The target is Mini-ribonuclease 3 from Paenibacillus.

Target sequence: MQGQDGWFPYPSSRPLRLIPPIVLAYIGDAIYEMAVRQYLISKPGLRPNHLHRAATSLVSARAQSAILSFLESRLTEEERDVVRQGRNAKSGSVPKNADVLEYRHATAFECLVGYLYYANQHDRLRELIGQGIEYKENHVES

Starting antibody Fv, numbered sequentially along each chain (H: heavy, L: light; target residues take no prefix): VH: EVQLVESGGGLVQPGGSLRLSCAASGYIFIFSYIHWVRQAPGKGLEWVARVLLFNGETSYNQKFKGRFTLSVDNSKNTAYLQMNSLRAEDTAVYYCARFIMLWWGQGTLVTVSS VL: DIQMTQSPSSLSASVGDRVTITCRSSQSLTMEYMKASLHWYQQKPGKAPKLLIYTFDKLQSGVPSRFSGSGSGTDFTLTISSLQPEDFATYFCSQENRDSDTFGQGTKVEIK

Modelled complex:
């Protein structure tokens, strides 16, 4: 009867502890993007022709790196371990012109998102994503 | 724009109780904390507690745990600080603040004296 | 809980001076790979505090560029590169983590 906690009936083929960090980041990327898009659609004064740029500014590696840096002090030890694993995970080539450290931090953030999703920690997932989005929307980098 | 209005301050005898309110208006950020911060006359800032509107999750300065209780009413976008067993040293201006304390109310004075 | 200690408790300075204020935490605030969650506030008499610096070195919107933050580990610094008349105030650092927030005791900056 378990396996109905996700949005769709496709449970992981591996127990959570055996899902590679890069695979957690893979799904975490999609989850965070979905959350950002829902946030943008929820705002008053919806401007469809501006959605792509707005989403890009929130989902970029730079934005995700800044969000993770903001959230780090609020993480549990379990969550910090997940972040560390995601940061140390080997991926393919870093995108051209990307800051390597920002890219690794973004991967770590996505790994955390994917982890909380598969751990069925839905309220914690919503809390951390929401705090990250609100942080970026209310603090302009100088 | 976010506005914060504290209310409920006043004069109370030692051992008494008081409930402060922090009403938020404007755009509502349910994933950010509402903080209570106090400042005794001539003293610095002292963090009291915070509550997350999303789920009511609270964190307290251990100095006040057991005497002060936070709660939220999301239908009114309001956080409450229930203060019990008040002492003279609890005399202060109590501010509410939101997010990385970016928005602050003007404060409400609590005076605890005989 | 993490304790925050500011130094000095007060200082006197002239307009145009470079002013530095330090904040020391009882535990490291800098993670191996991440930035510190340490913030700086300005408070003028009779007013609520105002955020100056967030995440140890980031300037809040609308704050003059003469303010800067730096530091790592347990030691953090707020710098005013050229003190202006409107900068006479009390300055507080704070930290946040999963369990709590903590303020430093404050540093009063007075005109000489």
């Amino acid at each position: 009867m378990q396996g109905q906690d996700g949005w769709f009936p496709y449970p992981s083929s591996r127990p959570l502890r055996l899902i590679p960090p890069i695979v957690l980041a893979y799904i975490g990327d999609a989850i965070y993007e979905m959350a950002v898009r829902q946030y943008l659609i929820s705002k008053p004064g919806l401007r469809p022709n501006h959605l792509h740029r707005a989403a890009t500014s929130l989902v970029s590696a730079r934005a995700q790196s800044a969000i993770l840096s903001f959230l780090e002090s609020r993480l549990t030890e379990e969550e910090r371990d997940v972040v560390r694993q995601g940061r140390n995970a080997k991926s393919g080539s870093v995108p051209k012109n990307a800051d390597v450290l920002e890219y690794r931090h973004a991967t770590a953030f996505e790994c955390l998102v994917g982890y909380l999703y598969y751990a069925n920690q839905h309220d914690r997932l919503r809390e951390l994503i929401g705090q990250g989005i609100e942080y970026k929307e209310n603090h302009v980098e100088s | 724009e976010v506005q914060l209005v504290e209310s409920g301050g006043g004069l109370v005898q030692p051992g008494g109780s008081l409930r402060l309110s922090c009403a938020a208006s404007g755009y509502i950020f349910i994933f950010s904390y509402i903080h209570w911060v106090r400042q005794a006359p001539g003293k610095g800032l002292e963090w009291v507690a915070r509550v997350l509107l999303f789920n009511g999750e609270t964190s307290y300065n251990q100095k006040f745990k057991g005497r002060f209780t936070l709660s939220v009413d999301n239908s009114k976008n309001t956080a409450y600080l229930q203060m019990n067993s008040l002492r003279a040293e609890d005399t202060a201006v109590y501010y509410c603040a939101r997010f990385i304390m970016l928005w602050w109310g003007q404060g409400t004075l609590v005076t605890v004296s005989s | 809980d993490i304790q925050m200690t500011q130094s000095p408790s007060s200082l006197s300075a002239s307009v145009g001076d470079r002013v530095t204020i330090t904040c020391r935490s009882s535990q490291s605030l800098t993670m191996e790979y991440m930035k510190a969650s340490l913030h700086w506030y300005q408070q003028k008499p009779g007013k609520a505090p105002k955020l100056l610096i967030y995440t140890f070195d980031k300037l809040q919107s609308g704050v003059p560029s003469r303010f800067s933050g730096s530091g790592s580990g347990t030691d953090f610094t707020l710098t005013i590169s050229s003190l202006q008349p409107e900068d006479f105030a009390t300055y507080f650092c704070s930290q946040e983590n999963r369990d709590s927030d903590t303020f430093g005791q404050g540093t009063k900056v007075e005109i000489k």

All structures and outcomes here are computed predictions, not measurements, and real binding may differ.

Q: The starting design is the first template. The first step makes three substitutions: F to L at position H:31, F to E at H:54 and Y to S at L:33. H:F31 rests against R126 and G130, H:F54 against D123 and R126, and L:Y33 against R87. Would this help or hurt the interaction?

A: Hurt, the prediction says, so the template stays. No reliable binding arrangement emerges. Losing aromatic surface or placing an acid near D123 could be responsible.

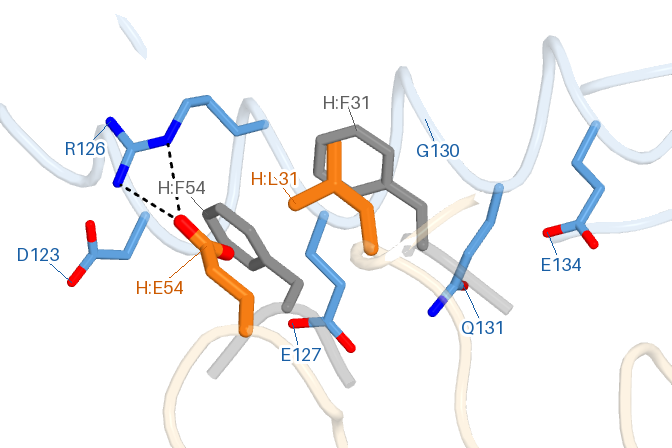
F to L at H:31 and F to E at H:54, with old side chains gray, new ones orange, and target residues including D123, R126 and G130 blue. The close-ups each come from a single predicted structure, whose polar contacts are dashed; the text follows the consensus of the predictions, so the two can differ.

Q: L:A36 has no consistent contact with the target. Is A to S at position L:36 favourable or unfavourable for binding?

A: Favourable, as modelled, and this becomes the template. The serine only grazes S73, while L:M31 lets go of E72 and R80, and L:Y33 of R87. The loop may have resettled, but these contacts do not explain the gain.

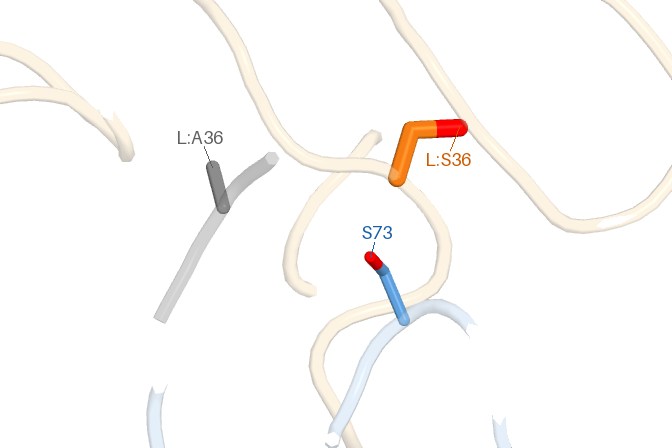
A to S at L:36 beside S73, with the old binder laid onto the new pose.

Q: H:F29 lies against E134. Is F to L at position H:29 an upgrade or a downgrade?

A: Neither; a predicted sideways move, which is not kept. Leucine still meets E134, suggesting that this contact needs no ring.

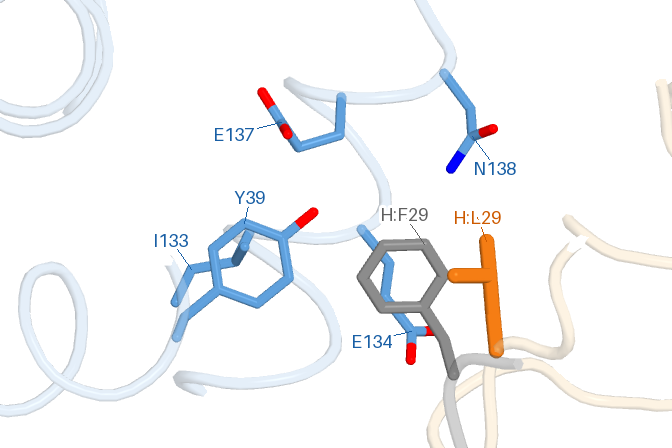
F to L at H:29, with Y39, I133, E134 and E137.

Q: This step combines M to G at position L:31, K to R at L:35 and S to A at L:37. The methionine has no regular partner, and the other two just brush S73. Which should bind more strongly, variant or template?

A: The variant is predicted to be stronger and becomes the template. Its contacts look unchanged, so any explanation, such as glycine easing the loop's shape, is a guess.

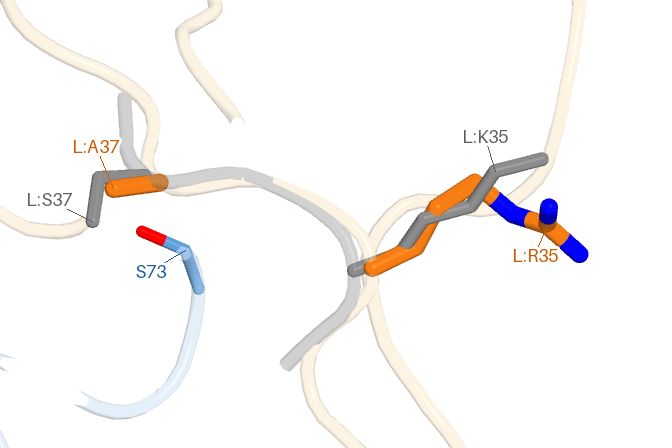
K to R at L:35 and S to A at L:37, near S73.

Q: Take F to I at position H:31, Y to W at L:33 and S to L at L:36. H:F31 covers R126, E127 and G130, with a backbone hydrogen bond to Q131. L:Y33 leans on R80, and L:S36 grazes S73. Is the set affinity-enhancing, affinity-reducing or affinity-neutral?

A: Strongly affinity-reducing in the prediction, and discarded. The binder cannot be placed reliably. Larger side chains may crowd the light-chain loop, though no single substitution can be blamed.

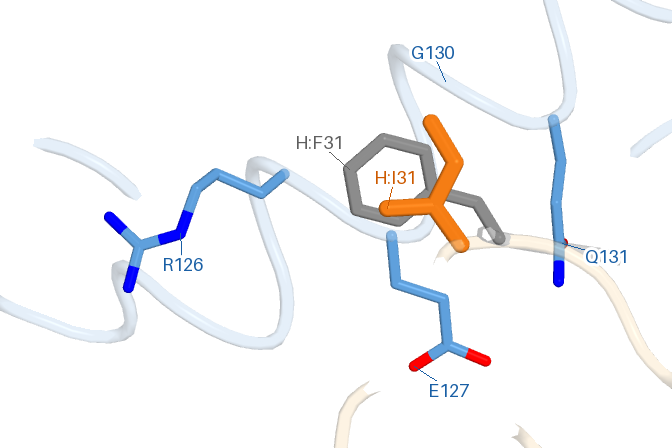
F to I at H:31, with R126, E127, G130 and Q131.

Q: Next come F to T at position H:31, S to N at H:32 and M to S at L:34. H:F31 sits as before, H:S32 hydrogen-bonds to E134, and L:M34 lies along E72 and S73, with a backbone hydrogen bond to E72. Would these help or hurt?

A: Neither, really, by the prediction, so the template stands. Threonine keeps every partner but G130, and asparagine hydrogen-bonds to R74 and E134 while touching Q131. L:S34 merely skims R80, where L:R35 takes over from L:Y33. H:F29 gains I133 and H:F54 gains E127. Gains and losses may cancel.

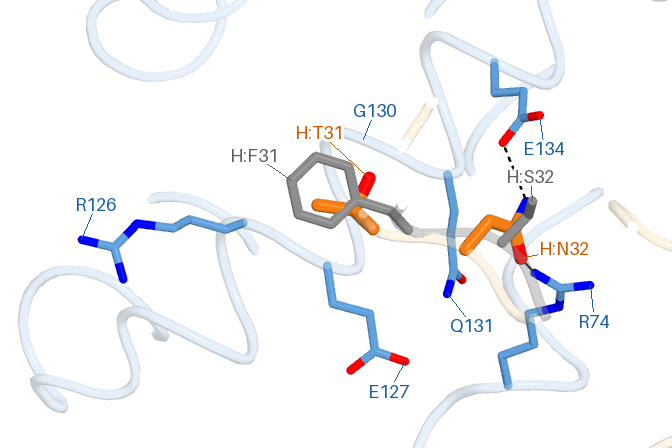
F to T at H:31 and S to N at H:32, with R74, R126, E127, Q131 and E134.

Q: Consider F to A at position H:29, S to G at H:32 and L to F at L:59. H:F29 touches Y39 and E134, H:S32 bonds to E134, and L:L59 has no lasting contact. Is this favourable or unfavourable?

A: Neither; it is computed to be neutral and is left behind. Alanine still reaches E134, glycine brushes Q131, and L:F59 finds no partner. L:E96 settles against R74, while H:F99 loses N138. The side chains at H:29 and H:32 seem dispensable here.

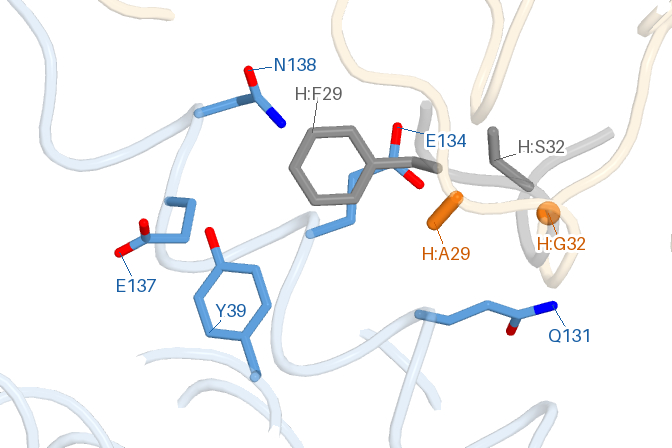
F to A at H:29 and S to G at H:32, with Y39, Q131 and E134.

Q: L:E96 forms a salt bridge with R74 and a hydrogen bond to S73. Is E to D at position L:96 an upgrade or a downgrade?

A: Neither; expected binding is similar, and glutamate stays. The shorter acid holds R74 but loses S73. Elsewhere, H:F99 leaves N138 and L:Y54 drops its hydrogen bond to Y135. Charge probably matters more here than reach.

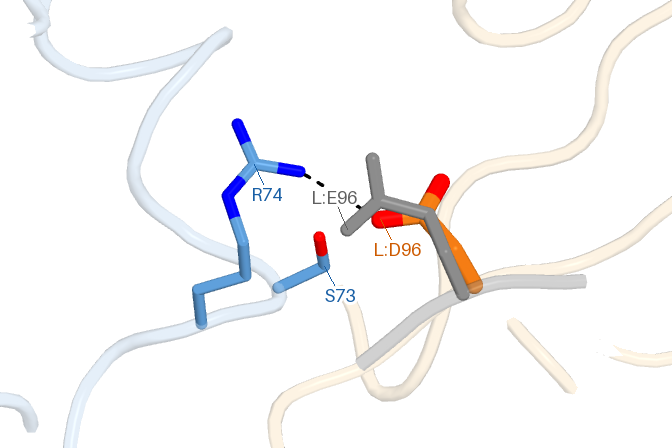
E to D at L:96, with S73 and R74.

Q: H:Y27 rests on Y39. After Y to F at position H:27, which should bind more strongly, variant or template?

A: Neither; they are modelled as equivalent, and tyrosine stays. Phenylalanine makes no consistent contact, H:R98 loses its salt bridge with E134, and H:F99 loses N138. New backbone hydrogen bonds linking H:F31 and H:S32 to E134 may compensate.

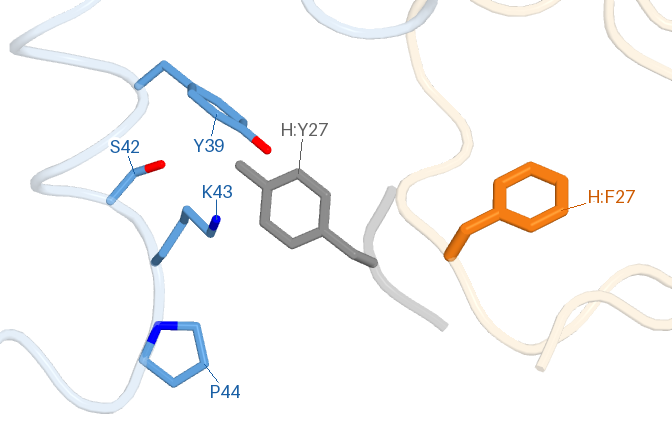
Y to F at H:27, with Y39, S42, K43 and P44.

Q: Now try L to E at position H:52, F to Y at H:99 and Y to T at L:54. H:L52 touches E127, and H:F99 nestles among F70, E134, Y135 and N138. The framework residue L:Y54 lies against Y135 and H139, hydrogen-bonding to the former. Does this enhance affinity, reduce it or leave it alone?

A: Predicted affinity falls sharply, and the template is retained. No dependable complex forms in the model. Repulsion from E127, a hydroxyl in a snug site and a missing ring beside Y135 are all plausible causes.

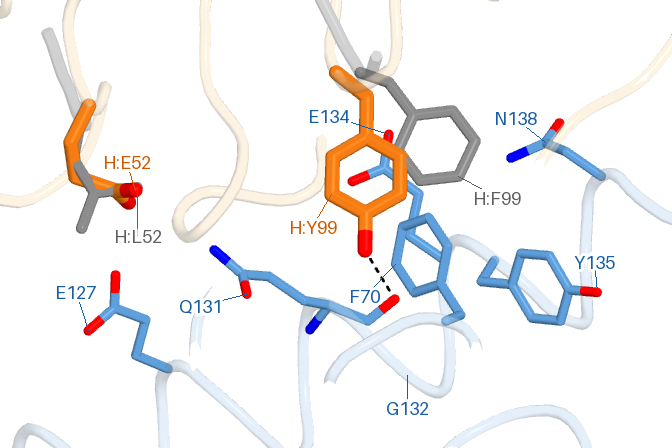
F to Y at H:99 and L to E at H:52, with F70, E127, E134 and Y135.

Q: This step makes F to Y at position H:29, F to K at H:31 and F to R at H:99. The first ring meets Y39 and E134; the second R126, E127 and G130; the third F70, E134, Y135 and N138. Would replacing them help or hurt?

A: Hurt, and badly, according to the prediction, so nothing is kept. The variant has no trustworthy placement. Despite the nearby glutamates, these sites may prefer nonpolar packing to positive charge, and lysine could repel R126.

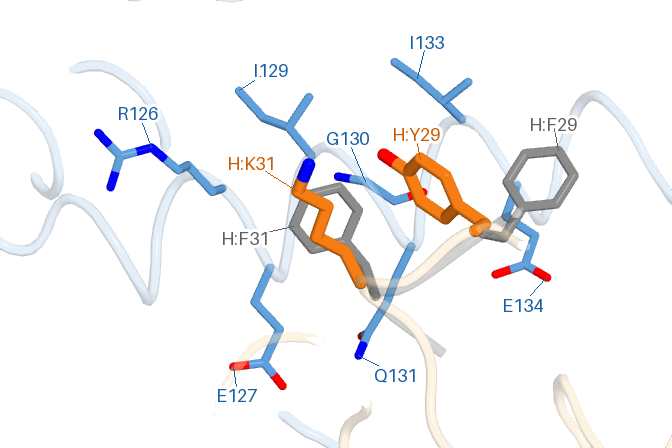
F to K at H:31 and F to Y at H:29, laid onto the earlier design's pose near R126, E127, G130 and E134.

Q: L:S61 makes glancing contact with V140. Is S to V at position L:61 favourable or unfavourable?

A: Neither; it looks neutral in the model, and serine stays. Valine skims N138, H139 and V140, probably burying little surface. The H:R98 salt bridge to E134 and the L:Y54 hydrogen bond to Y135 disappear at no evident net cost.

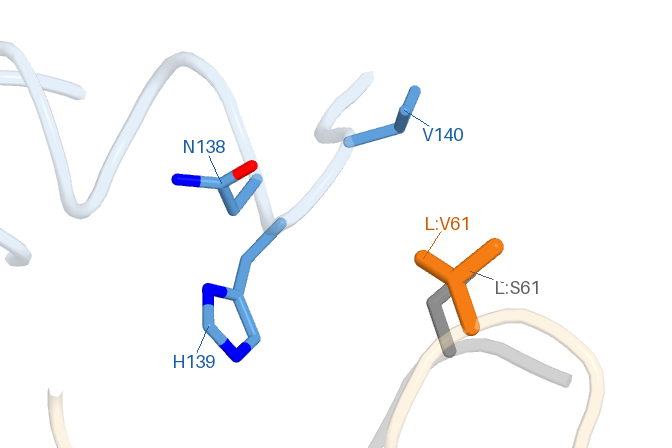
S to V at L:61, with N138, H139 and V140.

Q: H:F31 still covers R126, E127 and G130, with its backbone bond to Q131, while L:D101 has no regular partner. Is F to Y at position H:31, together with D to N at L:101, an upgrade or a downgrade?

A: A predicted upgrade, and both enter the template. Tyrosine keeps the same partners and asparagine gains none, while H:F99 loses N138 and L:E96 its bond to S73. The contacts explain neither the gain nor which substitution supplies it.

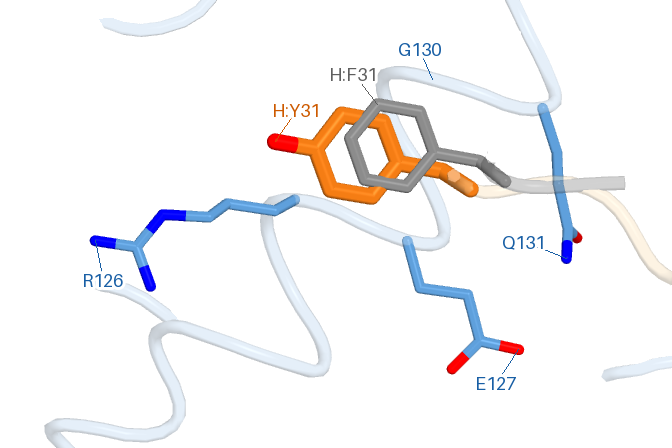
F to Y at H:31, with R126, E127, G130 and Q131.

Q: Take F to K at position H:99, L to I at H:102 and Y to G at L:54. H:F99 contacts F70, E134 and Y135, H:L102 meets N138, and L:Y54 holds Y135 and H139. Which should bind more strongly, variant or template?

A: The template, by a wide predicted margin, so it stays. Lysine retains only E134, isoleucine scarcely reaches N138, and glycine has no stable contact. H:F29 also loses E137. Stripping the rings from around F70, Y135 and H139 is the likely cost, though the effects are not separated.

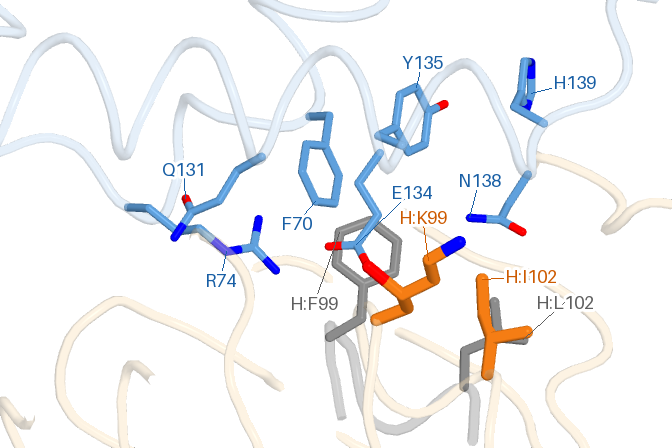
F to K at H:99 and L to I at H:102, with F70, E134, Y135 and N138.

Q: Consider Y to L at position H:31, Y to F at H:33 and L to F at H:52. H:Y31 spans R126, E127 and G130, with a backbone bond to Q131. H:Y33 touches R74 and hydrogen-bonds to E127, which H:L52 also contacts. Is this affinity-enhancing, affinity-reducing or affinity-neutral?

A: Affinity-enhancing, as computed, and all three are kept. H:L31 holds R126 and G130, H:F33 lies against E127 and Q131, and H:F52 covers R126 and E127. H:N55 gains a hydrogen bond to D123 as H:F54 leaves it, and H:F99 regains N138 and H139. Together, the nonpolar side chains may fit better over the carbon stems of this helix's charged residues.

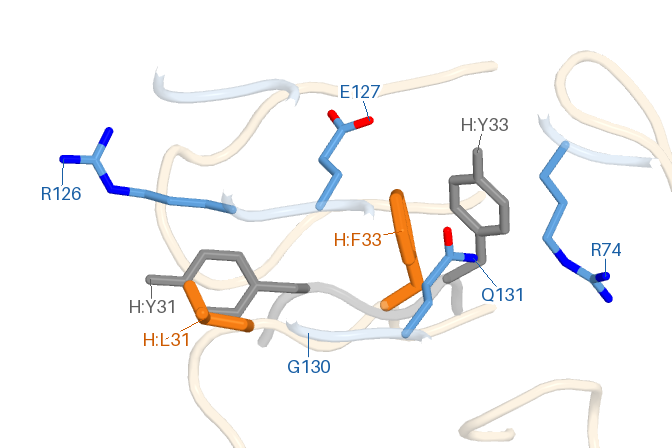
Y to L at H:31 and Y to F at H:33, with R74, R126, E127, G130 and Q131.

That variant is the best overall, predicted to bind far better than the start. It carries H:L31, H:F33, H:F52, L:G31, L:R35, L:S36, L:A37 and L:N101.

Final sequence: VH: EVQLVESGGGLVQPGGSLRLSCAASGYIFILSFIHWVRQAPGKGLEWVARVFLFNGETSYNQKFKGRFTLSVDNSKNTAYLQMNSLRAEDTAVYYCARFIMLWWGQGTLVTVSS VL: DIQMTQSPSSLSASVGDRVTITCRSSQSLTGEYMRSALHWYQQKPGKAPKLLIYTFDKLQSGVPSRFSGSGSGTDFTLTISSLQPEDFATYFCSQENRDSNTFGQGTKVEIK

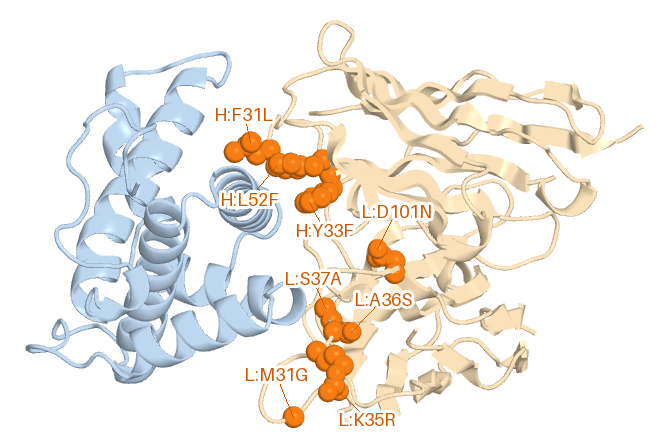
The whole final complex, with the target pale blue, the binder pale orange and side chains that differ from the start as orange spheres.

The predictions favour aromatic and nonpolar packing along the target's helices. H:F99 and L:Y54 supply rings to the patch formed by F70, Y135 and H139, supported by H:I100 on F70 and H:L102 on N138. Phenylalanines at H:33, H:52 and H:54 cover R126, E127 and Q131. Beside them, H:31 accepts leucine, an aromatic residue or threonine in suitable company; leucine appears in both a losing and a winning combination, so context matters.

Around this core, the favoured design keeps an acid at L:96 facing R74 and has small residues at L:31, L:36 and L:37, although only L:S36 shows its benefit alone. H:27, H:29, H:32 and L:61 look tolerant. The predictions disfavour combinations that put positive charge at H:31 or H:99, add acids at H:52 or H:54, remove the ring at L:54, or enlarge L:33 and L:36.